Scientist: What is the target?

Colleague: It is the bacterial UPF0235 protein A2994_01720, or possibly one domain of it. The site is the end of a helix, the loop that follows and the neighboring strands. Every structure and outcome we discuss is a prediction, not an experimental measurement.

Scientist: The binder is a nanobody, and I number each chain sequentially rather than by an antibody scheme.

Target: MRFSVRVFPKSKKNAVEKTTEGFRVRVTAAPTDGRANAAVLKLLAAHLGVAKSKLRAVRGATSRDKVIELS

Starting nanobody: QVQLVESGGGLVQAGGSLRLSCAASGATFSDYVMTWFRQAPGKEREFVAAVYPYIGSTTYLPSVKGRFTISRDNAKNTVYLQMSSLKPEDTAVYYCGGRKPTRGSGVSYYAYWGQGTQVTVSS

This is the structural model for those sequences.
């Protein structure tokens, strides 16, 4: 399945909020390539109760608006 | 004031079934991991099953997998444990708890516990 994620890097805390179309995800990690993206997948996996390896960004790798796939 | 109230326990013969309920009041737990634990006399509290928010992922103690089913009804703010093929070793007080998904999963990370509901399985 796929869902939309809006990312807020360099936030004061890590948080996940369910929205109508997907999730808003706050991470403390810097917005540099790789670090914020990795933190988003880790945090989302913990909230969904799935292995991190089952999540990947299929769209928006350099964007705060991402599409994430659960395999 | 937040409360969790377990119910549905009782005496049942081996091979029988029970459905436990955990009704929450005073707060909404729709974004919590909801968990059943059990404690037999003289033993430590043991994880049984958990259900995650949103997509409803579940985890089970290996010895109950395939026999027990955890579920949640967010509209009723209630969590269920359907137990089937019950064995005498399932005899315990069953407790319901809730934690945020980013907290650790150990017993100490659960803010609230009910008083428990006794399940007794006779041979």
């Amino acid at each position: 399945m796929r869902f939309s994620v809006r990312v807020f890097p360099k936030s004061k805390k890590n948080a996940v909020e369910k929205t109508t179309e997907g999730f808003r995800v706050r991470v403390t990690a810097a917005p540099t390539d790789g670090r914020a993206n990795a933190a988003v997948l880790k945090l989302l996996a913990a909230h969904l109760g799935v292995a991190k390896s089952k999540l990947r960004a299929v769209r928006g790798a350099t964007s705060r608006d991402k599409v994430i796939e659960l395999s | 004031q937040v409360q969790l109230v377990e119910s549905g326990g009782g005496l049942v013969q081996a091979g029988g079934s029970l459905r436990l309920s955990c009704a929450a009041s005073g707060a909404t737990f729709s974004d919590y991991v909801m968990t059943w634990f059990r404690q037999a006399p003289g033993k430590e509290r043991e994880f049984v099953a958990a259900v995650y928010p949103y997509i409803g992922s579940t985890t089970y103690l290996p010895s109950v997998k395939g026999r027990f089913t955890i579920s949640r009804d967010n509209a009723k703010n209630t969590v269920y444990l359907q137990m089937s093929s019950l064995k005498p070793e399932d005899t315990a007080v069953y407790y319901c708890g809730g934690r945020k998904p980013t907290r650790g999963s150990g017993v100490s990370y659960y803010a609230y516990w009910g008083q428990g509901t006794q399940v007794t399985v006779s041979s």

How do they meet at the outset?

Colleague: The binder's CDR2 loop places Y52, Y54, I55 and S57 around target L48 and G49, with Y54 also reaching K18, F23 and H47. From CDR3, P101 and T102 rest against target H47. Each step is compared with the template, meaning the best design so far.

Scientist: Take Y52F, in CDR2. What does it do?

Colleague: It ranks about level with the template, which is kept. Phenylalanine lies against target L48 and G49 just as tyrosine does. That suggests the ring supplies the contact and the hydroxyl adds little.

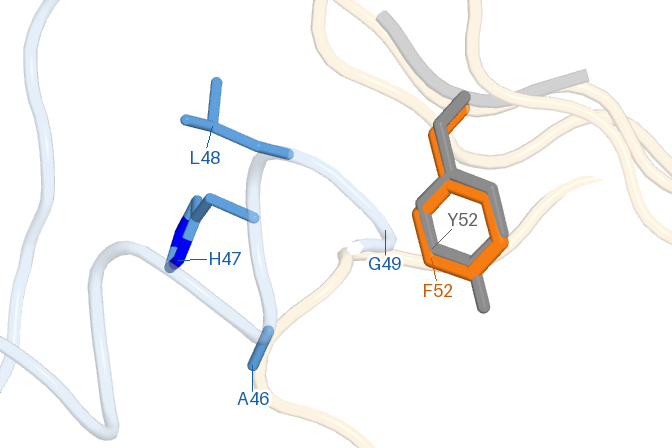
Y52F beside target A46, H47, L48 and G49, with the old side chain in gray, the new one in orange and target residues in blue. In every panel, a dashed line is a polar contact in that particular model; the text counts only contacts that most of the models share.

Scientist: What about P101Y, in CDR3?

Colleague: The calculation strongly disfavors it. Proline sits against target H47, whereas the tyrosine variant has no reliable predicted placement, so there are no new contacts to read. Proline is compact and restricts the backbone, and a large ring on a freer backbone may not reproduce that fit.

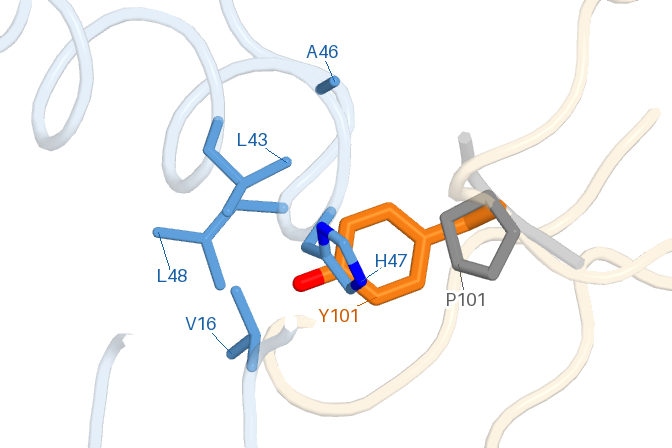
P101Y laid onto the template's pose, near target V16, L43, A46, H47 and L48.

Scientist: And Y54E with S57E, both in CDR2?

Colleague: That pair ranks far lower. In the template, Y54 spreads across target K18, F23, H47 and L48, while S57 touches G49 and hydrogen-bonds to the L48 backbone. With the glutamates, the docking becomes uncertain. Losing the ring, losing the hydroxyl or bringing charge to a largely nonpolar surface could each be responsible.

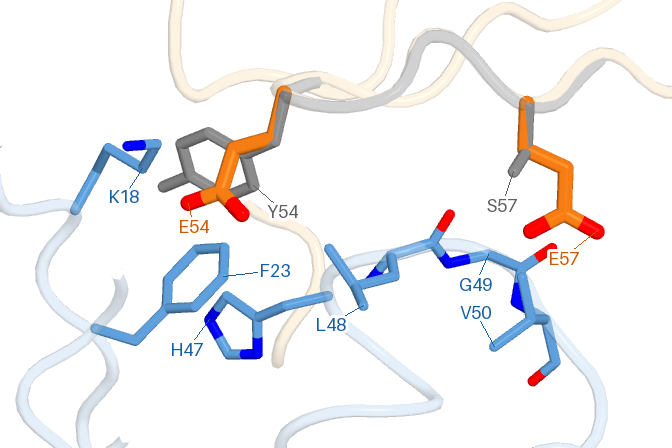
Y54E and S57E superimposed on the template's pose, with target K18, F23, H47, L48, G49 and V50.

Scientist: How does P53I fare, in the same loop?

Colleague: It is computed to be highly unfavorable. P53 only grazes target H47, yet with isoleucine the model cannot settle on a binding arrangement. So slight a contact hardly explains the loss. The proline may instead shape CDR2 so that its neighbors, Y52 and Y54, face the target.

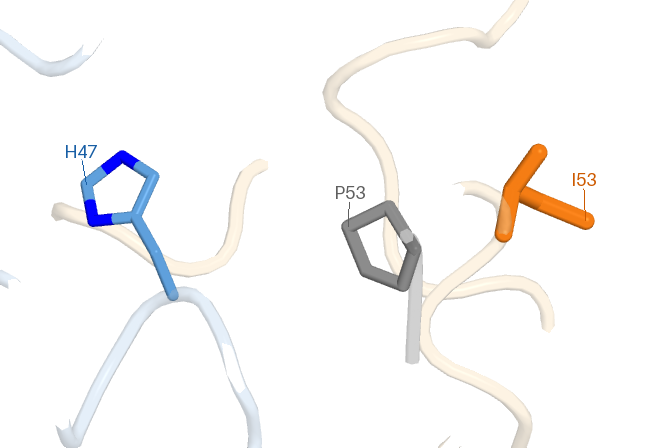
P53I placed on the template's pose, next to target H47.

Scientist: Then I55F, also in CDR2?

Colleague: This mutation is expected to enhance affinity, and it enters the template. Isoleucine reaches only target L48. Phenylalanine keeps that contact and extends to M1, F3, F23 and L70 on the strands. These side chains form a hydrophobic patch, and the longer, flat ring plausibly covers surface that isoleucine leaves open.

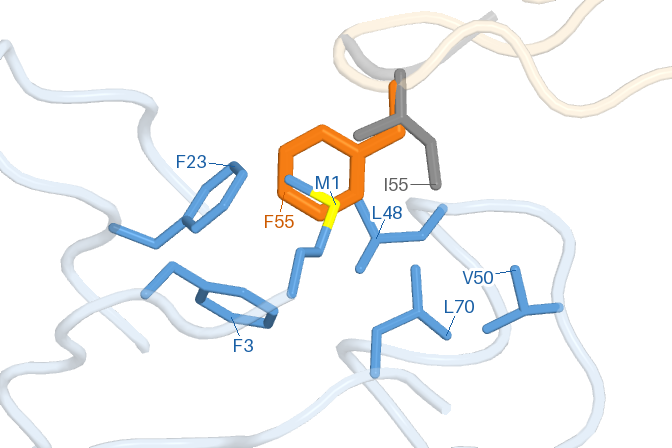
I55F among target M1, F3, F23, L48, V50 and L70.

Scientist: What happens with Y52E and P101S together?

Colleague: The calculation disfavors them by a wide margin. Binder Y52 normally covers target L48 and G49, and P101 meets H47, but the variant yields no trustworthy complex. Both loops trade a ring for a polar side chain at once, so the loss cannot be assigned to either.

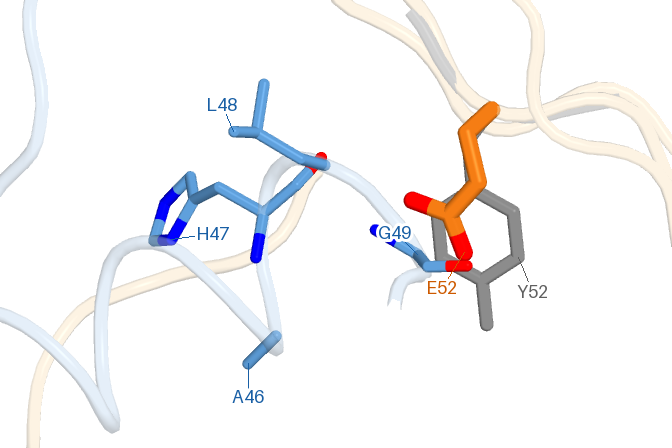
Y52E overlaid on the template's pose, near target A46, H47, L48 and G49.

Scientist: Suppose the template takes F55Y?

Colleague: It ranks lower, so F55 stays. Phenylalanine nestles among target M1, F3, F23, L48 and L70, while the tyrosine version cannot be placed with confidence. The only chemical difference is a hydroxyl. I infer that this patch has little room for it, or no partner to replace the water it would give up.

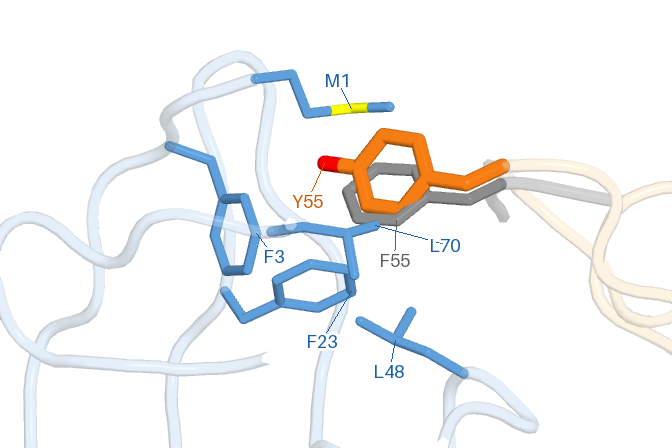
F55Y with target M1, F3, F23, L48 and L70.

Scientist: And F55V?

Colleague: Valine is expected to reduce affinity. It still touches target M1, L48 and L70, but loses the aromatic residues F3 and F23. Taken with isoleucine and tyrosine, this suggests the position needs both reach and a wholly nonpolar side chain.

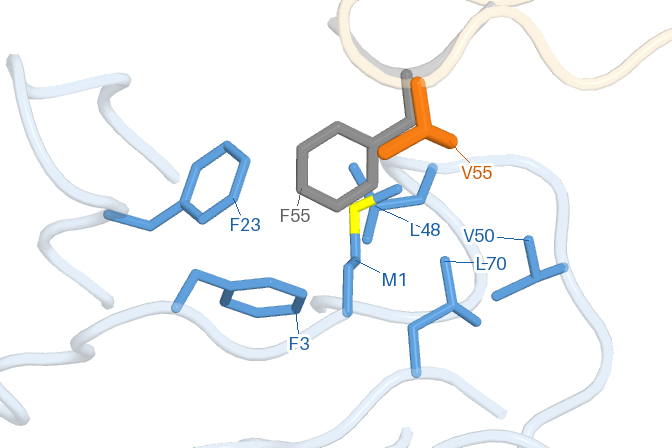
F55V facing target M1, F3, F23, L48, V50 and L70.

Scientist: Back in CDR3, what does P101E do?

Colleague: The result is a far lower rank. Where proline leans on target H47, glutamate leaves the binding mode unresolved. Since a flexible acid and a bulky aromatic both do poorly here, the likelier explanation is the loss of proline's own shape or rigidity.

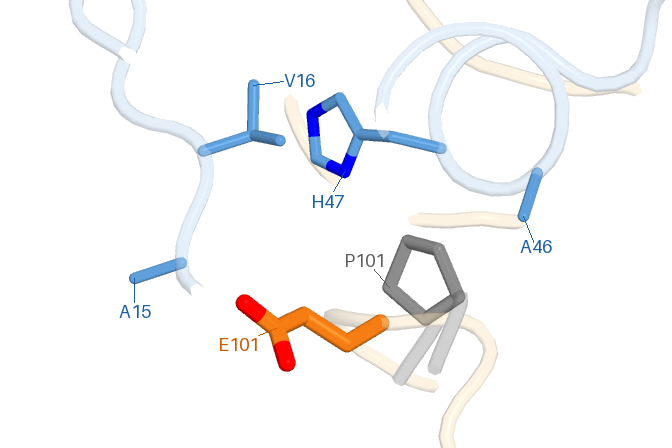
P101E near target A15, V16, A46 and H47.

Scientist: How about Y54D combined with F55Y?

Colleague: Together they are computed to be very unfavorable. In this template, Y54 contacts target K18, F23 and L48, and F55 fills the adjoining hydrophobic patch. The variant has no dependable pose. F55Y alone costs less, which suggests that exchanging the Y54 ring for a short acid adds to the damage, even with target K18 nearby.

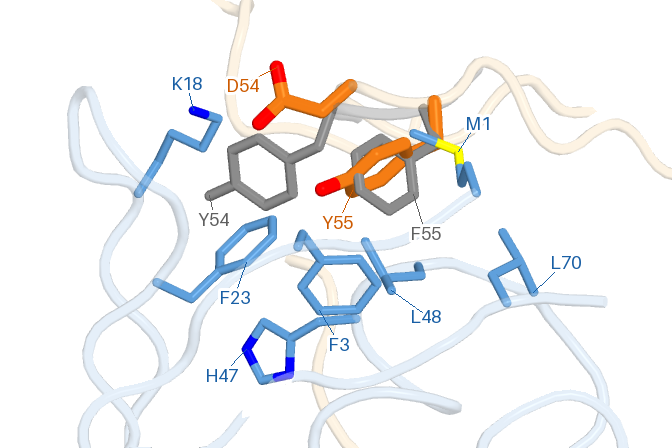
Y54D and F55Y laid onto the template's pose, with target M1, F3, K18, F23, H47, L48 and L70.

Scientist: What comes of G56D in CDR2 with Y109D in CDR3?

Colleague: The calculation favors this pair, and both mutations are carried forward. Neither position makes a persistent contact with the target, before or after, so the contacts do not explain the gain. The added negative charge might suit a target rich in lysine and arginine, or the loops might settle differently. Those are guesses, and neither aspartate can be credited on its own.

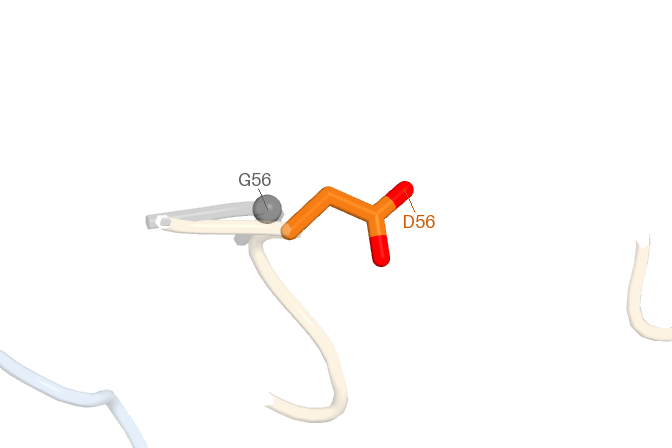
G56D, with no target residue close enough to be drawn.

Scientist: And S57T, in CDR2?

Colleague: Threonine ranks higher and joins the template. Just before this step, S57 touches target G49 and hydrogen-bonds to its backbone. T57 still touches G49 but bonds to the backbone of L48, as serine does in the starting design. Threonine keeps the hydroxyl and adds a methyl group, which may steady its orientation against this exposed backbone.

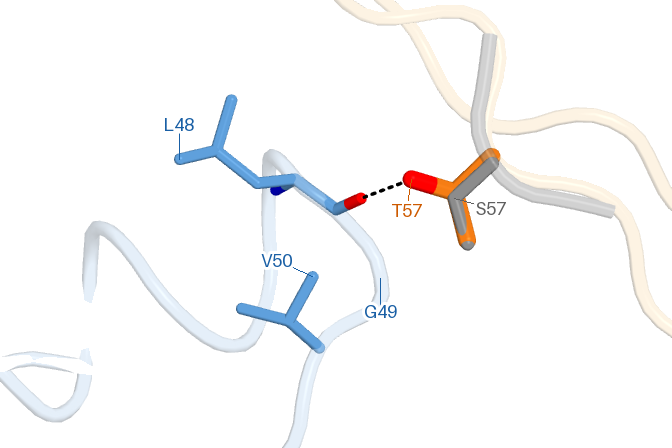
S57T beside target L48, G49 and V50.

Scientist: What about F55V paired with T102A in CDR3?

Colleague: The pair is expected to reduce affinity sharply. Of the hydrophobic patch that F55 covers, valine now retains only target L48. T102 brushes target L43 and H47 in this template, and alanine brushes just H47. The drop is larger than for F55V alone, so T102A may contribute, although the template has also changed in between.

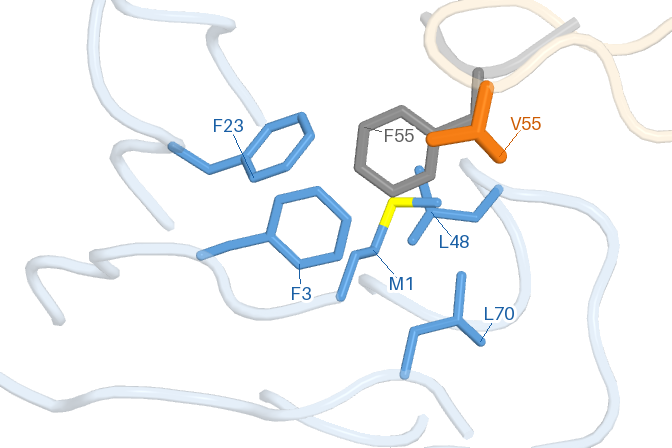
F55V with target M1, F3, F23, L48 and L70.

Scientist: How do Y54F and T102L do together?

Colleague: They are heavily disfavored by the calculation. Yet F54 meets the same target residues as tyrosine, namely K18, F23, H47 and L48, and L102 rests against H47 where threonine only skims L43 and H47. These contacts do not account for the result. Each mutation removes a hydroxyl and leucine adds bulk, but this step cannot show which matters.

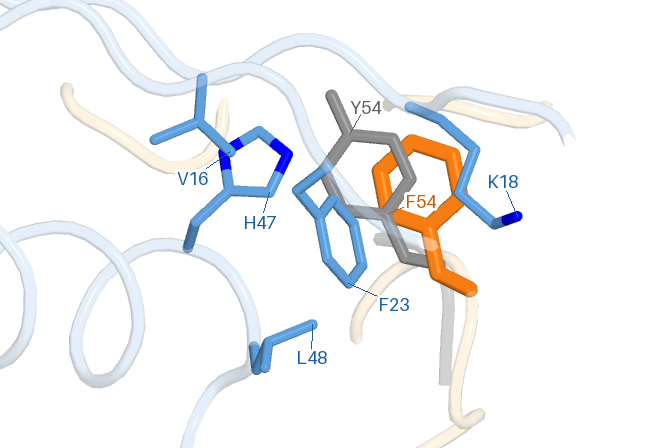
Y54F against target V16, K18, F23, H47 and L48.

Scientist: And Y54Q with T102R?

Colleague: That variant ranks far below the template, and its position on the target is uncertain. Glutamine lacks the broad face that Y54 lays over target F23 and its neighbors. Arginine puts a long, charged chain where T102 lightly touches target L43 and H47. Either could disturb the fit.

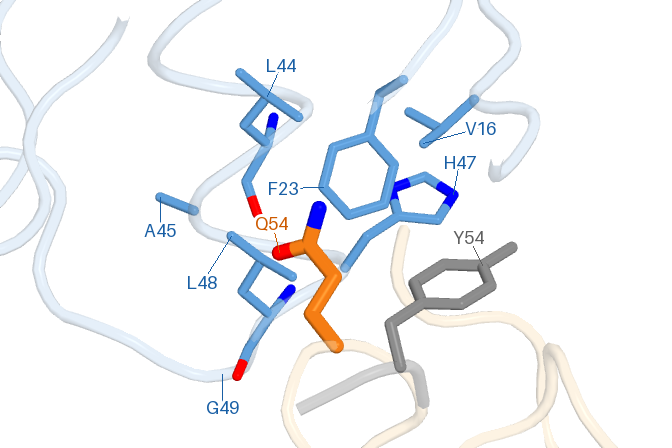
Y54Q superimposed on the template's pose, near target V16, F23, H47, L48 and G49.

Scientist: What is the outcome for Y54V with P101L?

Colleague: It is computed to be strongly unfavorable, with no convincing complex. Valine probably cannot span target K18, F23, H47 and L48 as Y54 does, and leucine replaces the proline that meets H47. Both newcomers are hydrophobic, so that property alone seems insufficient, though their separate effects are unknown.

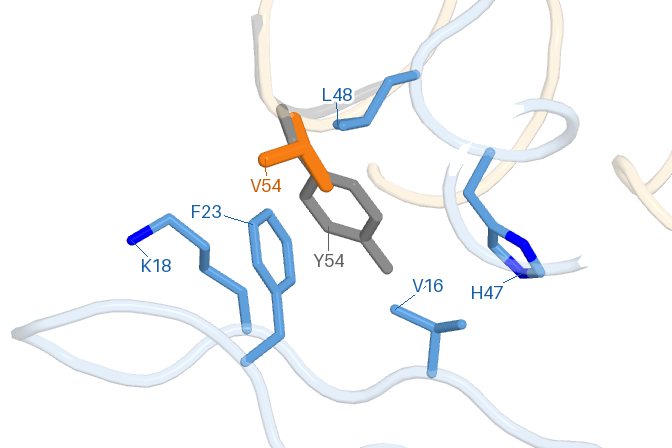
Y54V placed on the template's pose, with target V16, K18, F23, H47 and L48.

Scientist: Which design comes out best overall?

Colleague: The one carrying I55F, G56D, S57T and Y109D. It ranks far higher than the start, and its interface is predicted with confidence.

Final nanobody: QVQLVESGGGLVQAGGSLRLSCAASGATFSDYVMTWFRQAPGKEREFVAAVYPYFDTTTYLPSVKGRFTISRDNAKNTVYLQMSSLKPEDTAVYYCGGRKPTRGSGVSDYAYWGQGTQVTVSS

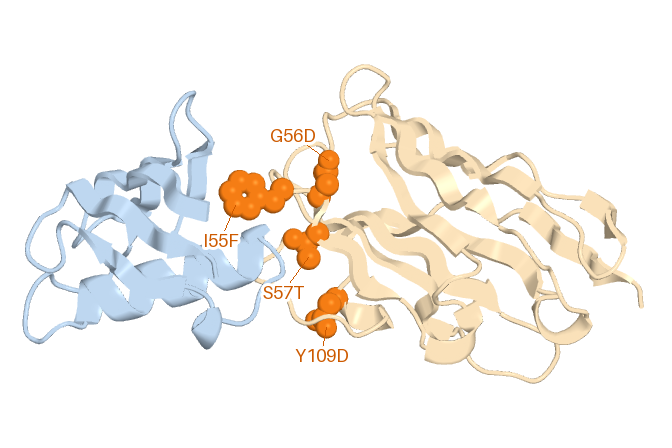
The whole final complex, with the target in pale blue, the binder in pale orange and side chains that differ from the start as orange spheres.

Scientist: So what does this target want from a binder?

Colleague: The predictions favor a CDR2 that surrounds target L48 with aromatic rings. At binder position 52, tyrosine and phenylalanine serve about equally. At 55 they favor phenylalanine, which reaches the patch of target M1, F3, F23 and L70. At 57 they favor threonine, with its hydroxyl bonded to the target backbone. Tyrosine is the best-supported choice at 54 and threonine at 102, although neither is ever changed alone. Aspartates at 56 and 109 are favored as a pair, without steady target contact.

The calculations argue against replacing binder P53 or P101, and against a shorter or hydroxyl-bearing side chain at 55. Every variant that puts a charged residue on the contact face also ranks far lower, though mostly alongside another mutation.